Designing an antibody against SlyA

The surface this antibody covers on SlyA, a transcriptional regulator from Bacillota, is mostly helical and mixes hydrophobic side chains with charged ones. Structures and outcomes here are computed, so every binding verdict is a prediction, not a measurement.

Target: MESIGRYSAAIYRLTQSIFNNKLKELAISSGQYDFFLIIAKNEGINQKELSDILYVEKSTVAKAVKHLETKGYIQRKQVEKDKRYYSLHLTEKGRGAFAEVESVFSEILGIFSKNIPESVIDETIEVLKKVIDNLYEEKSKYARE

Starting antibody: VH: EVQLQQSGAELVKPGASVKLSCTASGFLIIQYDMHWVKQRPEKGLEWIGRIDVFTEKTKYDPKFQDKATITADTSSNTAYLQLSSLTSEDTAVYYCAGQHLSKMDYWGQGTTLTVSS VL: DIQMTQSPASLSASVGETVTITCRASGNVKGTLAWYQQKQGKSPQLLVYNADRLGDGVPSRFSGSGSGTQYSLKINSLQPEDFGSYYCQHSRSQPYTFGGGTKLEIK

The two are predicted to dock like this:
């Protein structure tokens, strides 16, 4: 079925809408909750590592980091060994927000699986991993150019 | 350089517990499923279980459900296997392995556990 | 639980020969099948994932095939470094069981 792309995009958009509604008071922009969670679980992470983990371009990472910093949730430090990179850390405000964001993330995982057997969820995840593998294989053909 | 470095050999008595560690370098485990695999002397590989590090959700082979506890600590980039109520049947080499997407291509060097009276 | 039956349990072959190791699943694993090589005293190394995809750096003389419940690992033109044990593993559903192994002896 050739609509995997349409449905995966719909899942992403609906998920971001739910985050926005439930975490409205935090003023974290749509699409940036994943950035916040990764930083919170890996303080000291740099922007290149974020780009790799989240499958996004460096410019998207830079925008998300700047917004989270402006809102007071993260702070960045220039890496002493390589001044081209910043290490990313939670602020005290960020630590206070983390439990709330993590709670909503857990709730969303439950929404995904509602009335779906665990084995079917597991199969779906494995299929999505294969689809991503296929896309990486295709992308590698263009890196040679 | 990508590497999984496991903790050193353990010699323990029956009834005790042990906690084995597996520390990654060259990649962040938060993007991985971390697996544990048992291999007894002259035996094949047995899958113990895995943790999806991002969600912290675990899955176990039923044979190990009451024996093994898998955890991960993203701040130290380390996965753990705790084995309880040790018996001689637990004497084995224990491997950790990292799976990204469909590939389980990073393996630790193995930790030898010997359970002896 | 899906069990993996691997055959043969042991195999002797000469350098330059082609060998095939098979793995039968007790239920349909829909290509979620990997092959590993383990040399004596070493950790396992990934050869094939998703039934027919080579792992990074794996020589092209290795190939995987199969679907449903029947899967094969083929090694063309055996080299001295290919001896050791070979395992299949499925990841369709928990537990993600291994086959019993095939010991390949080069001679």
């Amino acid at each position: 079925m050739e609509s995997i792309g349409r449905y995966s995009a719909a899942i992403y958009r609906l998920t971001q809408s739910i985050f926005n509604n439930k975490l409205k008071e935090l003023a974290i922009s749509s699409g940036q909750y994943d950035f916040f969670l990764i930083i919170a679980k890996n303080e000291g992470i740099n922007q290149k590592e974020l780009s790799d983990i989240l499958y996004v371009e460096k410019s998207t990472v830079a925008k998300a980091v700047k917004h989270l910093e402006t809102k007071g949730y993260i702070q960045r430090k220039q890496v002493e060994k390589d001044k081209r990179y910043y290490s990313l850390h939670l602020t005290e405000k960020g630590r206070g927000a983390f439990a709330e964001v993590e709670s909503v993330f857990s709730e969303i995982l439950g929404i995904f699986s509602k009335n779906i057997p665990e084995s079917v969820i597991d199969e779906t995840i494995e299929v999505l991993k294969k689809v991503i593998d296929n896309l990486y294989e295709e992308k590698s053909k263009y890196a040679r150019e | 350089e990508v590497q999984l470095q496991q903790s050193g050999a353990e010699l323990v008595k029956p009834g005790a517990s042990v906690k084995l560690s597996c520390t990654a370098s060259g990649f962040l485990i938060i993007q991985y499923d971390m697996h544990w695999v048992k291999q007894r002397p002259e035996k094949g590989l047995e899958w113990i279980g895995r943790i999806d590090v991002f969600t912290e959700k675990t899955k176990y082979d039923p044979k190990f459900q009451d024996k093994a506890t898998i955890t991960a600590d993203t701040s130290s980039n380390t996965a753990y296997l705790q084995l309880s109520s040790l018996t001689s049947e637990d004497t084995a080499v224990y491997y950790c392995a990292g799976q990204h997407l469909s590939k389980m291509d990073y393996w630790g060097q193995g930790t030898t556990l010997t359970v002896s009276s | 639980d899906i069990q993996m039956t691997q055959s043969p349990a042991s195999l002797s072959a000469s350098v330059g020969e082609t060998v095939t190791i098979t793995c039968r699943a007790s239920g349909n694993v829909k290509g979620t099948l990997a092959w590993y090589q383990q040399k004596q005293g070493k950790s396992p190394q990934l050869l094939v994932y998703n039934a027919d995809r080579l792992g990074d750096g794996v020589p092209s003389r290795f190939s995987g095939s199969g679907s449903g419940t029947q899967y094969s690992l083929k090694i063309n033109s055996l080299q001295p470094e290919d001896f050791g044990s070979y395992y299949c593993q499925h990841s369709r559903s928990q537990p993600y069981t291994f086959g019993g192994g095939t010991k390949l002896e080069i001679k």

Antibody residues are marked HC (heavy chain) or LC (light chain) and numbered sequentially along each chain. Unmarked residues belong to the target.

Would adopting HC p.Gln31Asn and LC p.Thr32Ser improve predicted binding over the start?

Result: Yes, an improvement, and both are kept. In CDR-H1, HC Asn31 still rests against Ile53. In CDR-L1, LC Ser32 hydrogen-bonds to Lys130 where threonine only packed, which may explain the gain.

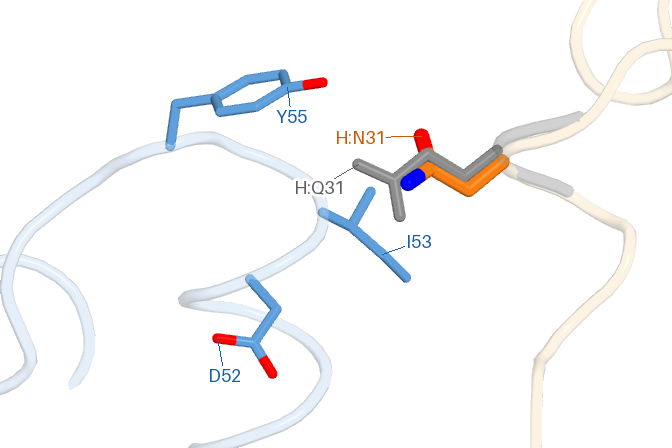
HC p.Gln31Asn near Asp52, Ile53 and Tyr55, with the old side chain gray, the new one orange and target residues blue. Throughout, dashed lines are the polar contacts of just the one model drawn; the text counts only contacts that most of the models share.

Is predicted binding lost with HC p.Glu56Asp and HC p.Gln99Arg?

Result: No, it is about the same, and neither is kept. HC Arg99 in CDR-H3 turns a glancing contact into a salt bridge with Glu126, but lies near like-charged Lys129. The shorter HC Asp56 loses a faint contact with Lys41. These effects may cancel.

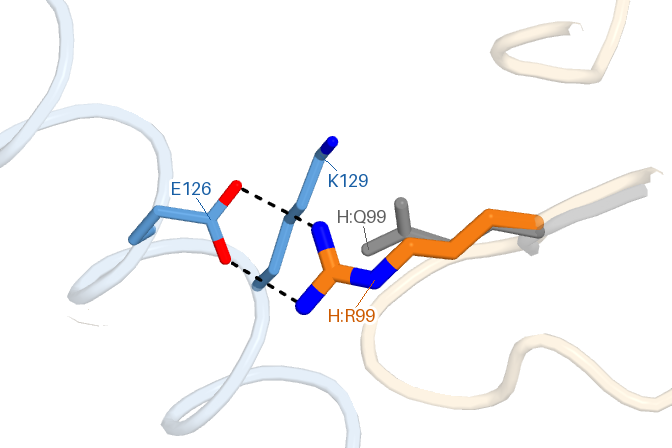
HC p.Gln99Arg beside Glu126 and Lys129.

Would a design with HC p.Leu28Met, HC p.Asp33Glu and HC p.Phe54Leu be preferred over the best design so far?

Result: No, the existing design is predicted to bind better. HC Glu33 preserves the salt bridge to Lys129, but HC Met28 loses Ile45, and HC Leu54 in CDR-H2 keeps Phe105 while losing Leu37 and Ile38. Reduced hydrophobic packing is the likely cost.

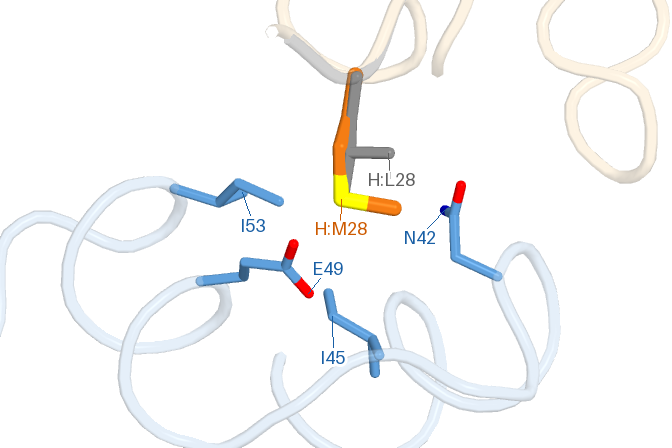
HC p.Leu28Met among Asn42, Ile45, Glu49 and Ile53.

Where does a design with HC p.Ser102Phe, LC p.Asn50Gln and LC p.Arg92Phe land against the best design so far?

Result: Far below it, with no reliable complex predicted. HC Ser102 and LC Asn50 had hydrogen-bonded to Asp133, and LC Arg92 had paired with Glu123. Phenylalanine can supply neither interaction, though the blame cannot be assigned to one edit.

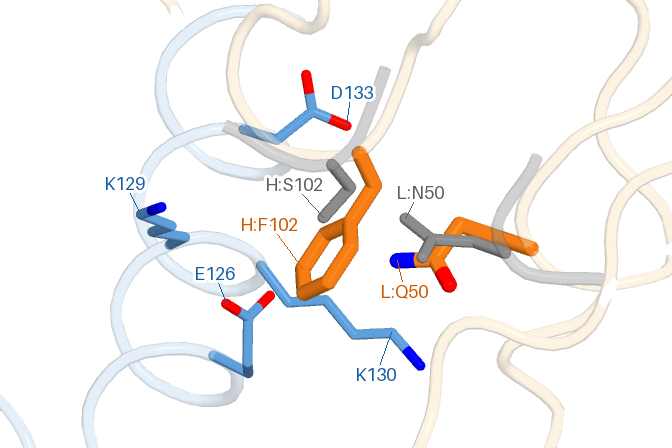
HC p.Ser102Phe and LC p.Asn50Gln near Glu126, Lys129, Lys130 and Asp133.

Would switching to HC p.Gln99Arg with LC p.Gln94Pro improve predicted binding?

Result: Yes, and both carry forward. HC Arg99 again pairs with Glu126, while LC Pro94 in CDR-L3 packs against Asp122, where glutamine had no lasting contact. The arginine's earlier pairing brought no gain, so either the proline helps or HC Asp56 was masking a benefit.

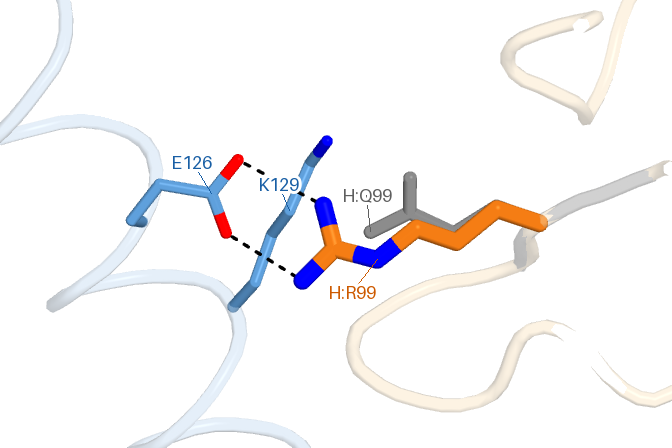
HC p.Gln99Arg with Glu126 and Lys129.

Is predicted binding lost with HC p.Leu28Val and HC p.Ser102Asp?

Result: Yes, it declines, and both are dropped. The shorter HC Val28 only grazes a surface where leucine packed against Ile45 and Glu49. HC Asp102 trades a hydrogen bond to Asp133 for probable repulsion from Asp133 and Glu126, and LC Asn50 also loses its bond to Asp133.

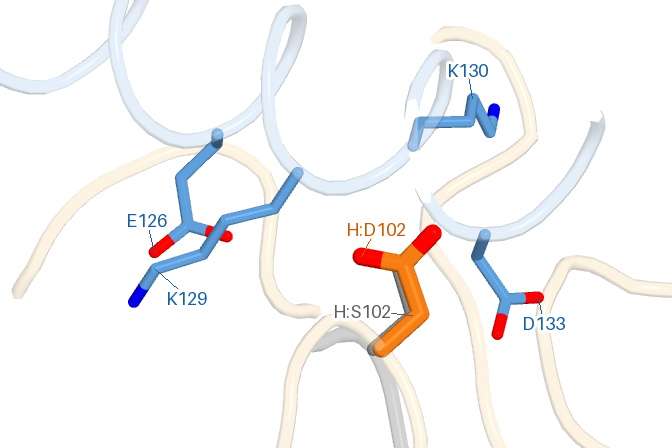
HC p.Ser102Asp among Glu126, Lys129, Lys130 and Asp133.

Would HC p.Asp33Glu, HC p.Leu101Trp and LC p.Ser93Tyr be preferred over the best design so far?

Result: Yes, this design is predicted to bind better, and all three stay. HC Trp101 keeps leucine's contacts with Lys129 and Ile132, adds packing against Tyr55, and hydrogen-bonds to it as HC His100 lets go. LC Tyr93 lies against Asp122 and Glu123, which serine hardly reached. HC Glu33 holds Lys129 but approaches like-charged Glu126. The larger aromatic surfaces plausibly help.

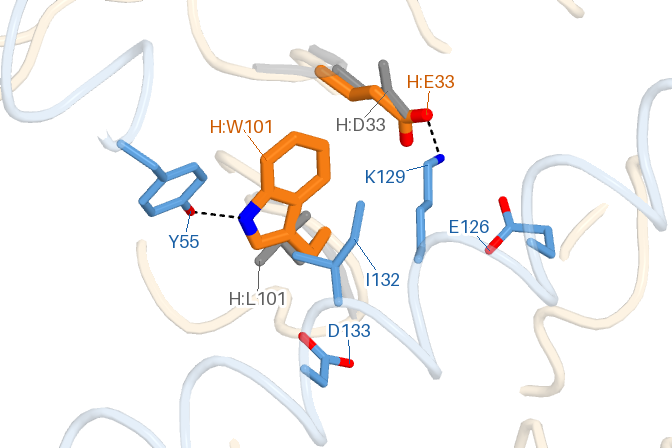
HC p.Leu101Trp and HC p.Asp33Glu with Tyr55, Glu126, Lys129, Ile132 and Asp133.

Where do HC p.Phe54Tyr and LC p.Arg92Leu land relative to the best design so far?

Result: Below it in predicted binding, so neither stays. HC Tyr54 retains Ile38 and Phe105 but loses Leu37 and Lys41, perhaps because its hydroxyl fits this hydrophobic patch poorly. LC Leu92 still touches Glu123 but has no charge for a salt bridge.

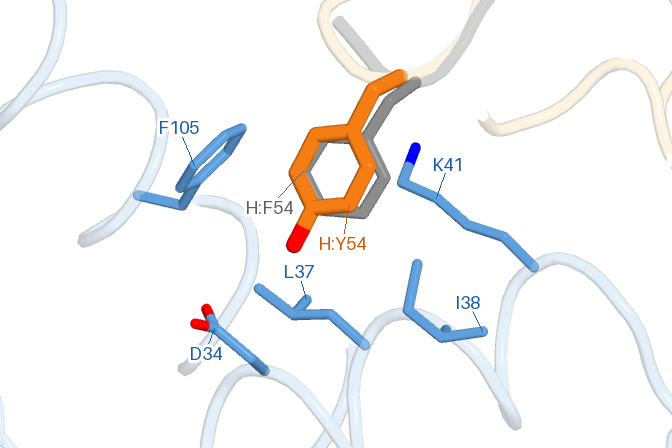
HC p.Phe54Tyr among Asp34, Leu37, Ile38, Lys41 and Phe105.

Would taking on HC p.Glu33Leu and LC p.Tyr49Arg improve predicted binding?

Result: No, it is a large setback, leaving no trustworthy model of the complex. Leucine cannot replace the salt bridge from HC Glu33 to Lys129. The framework residue LC Tyr49 only brushed Asp133, so contacts say little about its part.

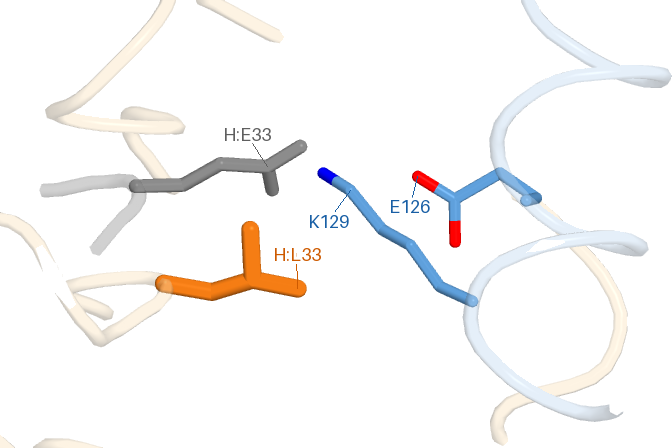
HC p.Glu33Leu beside Glu126 and Lys129.

Is predicted binding lost with HC p.Lys59Arg and HC p.Ser102Lys?

Result: Yes, it falls sharply, and the binding position becomes uncertain. HC Lys59 in CDR-H2 had paired with Glu118 and Asp122; arginine keeps the charge but changes the shape. Lysine at HC 102 could in principle pair with Asp133, but may be too long or too close to Lys129 and Lys130.

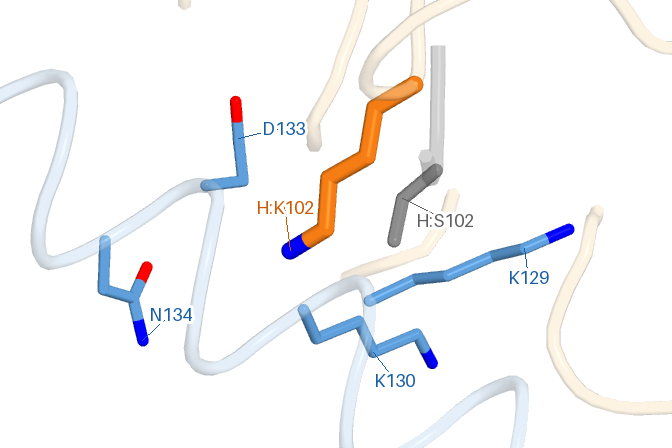
HC p.Ser102Lys near Lys129, Lys130, Asp133 and Asn134.

Would HC p.Asn31Arg with HC p.Glu33Arg be preferred over the best design so far?

Result: No, the existing design is predicted to bind far better, and this one yields no dependable complex. HC Arg33 reverses the charge that paired with Lys129, probably repelling it. HC Arg31 adds bulk where asparagine rested on Ile53.

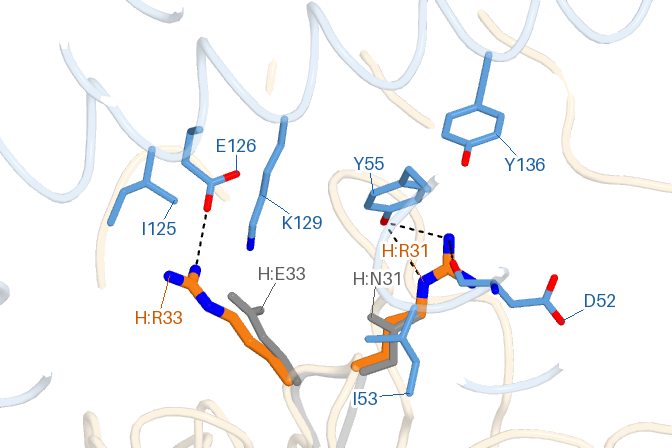
HC p.Asn31Arg and HC p.Glu33Arg with Asp52, Ile53, Tyr55, Ile125, Glu126, Lys129 and Tyr136.

Where do HC p.Arg99Tyr and LC p.Arg53Tyr land against the best design so far?

Result: Far below it, with no convincing bound arrangement predicted. HC Arg99 had paired with Glu126, while LC Arg53 in CDR-L2 had paired with Glu137 and hydrogen-bonded to Asn134. Neutral tyrosines cannot form those salt bridges, a likely reason for the drop.

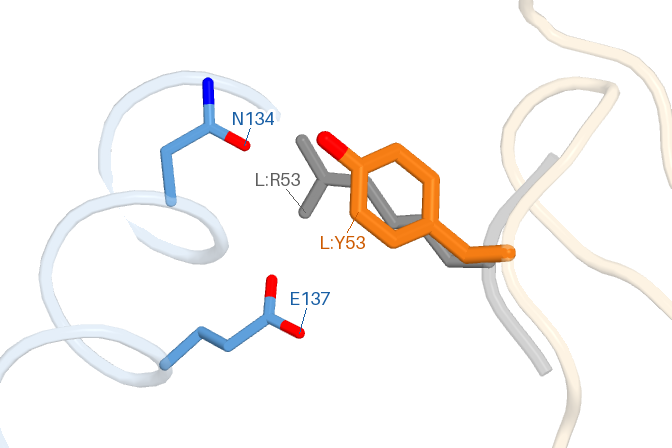
LC p.Arg53Tyr beside Asn134 and Glu137.

Would moving to HC p.Asn31Val and HC p.Arg99His improve predicted binding?

Result: No, it is a large setback. HC Val31 still meets Ile53, but the shorter, mostly neutral HC His99 gives up Glu126 and just skims Lys129. The lost salt bridge is the leading suspect, though it may not explain so large a fall.

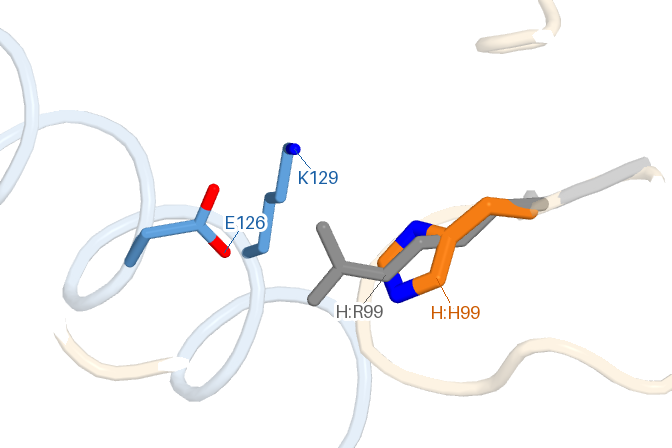
HC p.Arg99His beside Glu126 and Lys129.

Is predicted binding lost with HC p.Asn31Gln and HC p.Glu33Asp?

Result: Yes, it declines. These restored starting residues still contact Ile53 and Lys129, respectively, while HC Ile30 slips off Asn42. The contacts do not clearly explain the decline, but at least one of the replaced residues appears to fit better.

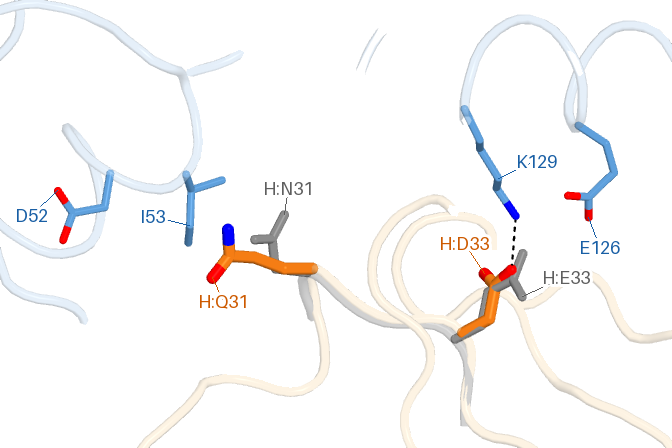
HC p.Asn31Gln and HC p.Glu33Asp with Asp52, Ile53, Glu126 and Lys129.

The best design overall carries HC p.Gln31Asn, p.Asp33Glu, p.Gln99Arg and p.Leu101Trp, plus LC p.Thr32Ser, p.Ser93Tyr and p.Gln94Pro. It is predicted to bind far better than the start, with a confidently modelled interface.

Its sequence: VH: EVQLQQSGAELVKPGASVKLSCTASGFLIINYEMHWVKQRPEKGLEWIGRIDVFTEKTKYDPKFQDKATITADTSSNTAYLQLSSLTSEDTAVYYCAGRHWSKMDYWGQGTTLTVSS VL: DIQMTQSPASLSASVGETVTITCRASGNVKGSLAWYQQKQGKSPQLLVYNADRLGDGVPSRFSGSGSGTQYSLKINSLQPEDFGSYYCQHSRYPPYTFGGGTKLEIK

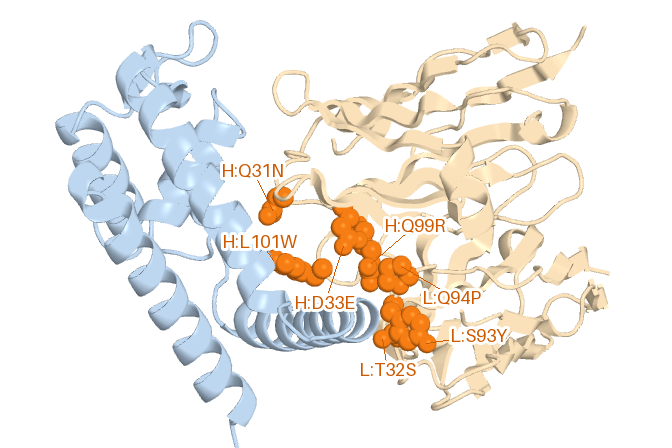
The whole final complex, with the target pale blue, the antibody pale orange and side chains that differ from the start as orange spheres.

What does SlyA want from a binder? Because the edits came in groups, preferences at single positions are inferences. The predictions favor hydrophobic packing from HC Phe54 on Leu37, Ile38 and Phe105, from HC Leu28 on Ile45, and from HC Trp101 on Tyr55 and Ile132. LC Tyr93 and LC Pro94 add cover around Asp122.

They also favor matched charges: HC Glu33 for Lys129, HC Arg99 for Glu126, HC Lys59 for Glu118 and Asp122, LC Arg92 for Glu123, and LC Arg53 for Glu137. Small polar residues suit the rest, with HC Ser102 and LC Asn50 at Asp133, LC Ser32 at Lys130, and HC Asn31 at Ile53.

The predictions argue against removing or reversing those charges, putting bulk or charge at HC 102, and loosening the hydrophobic fit at HC 28 and HC 54.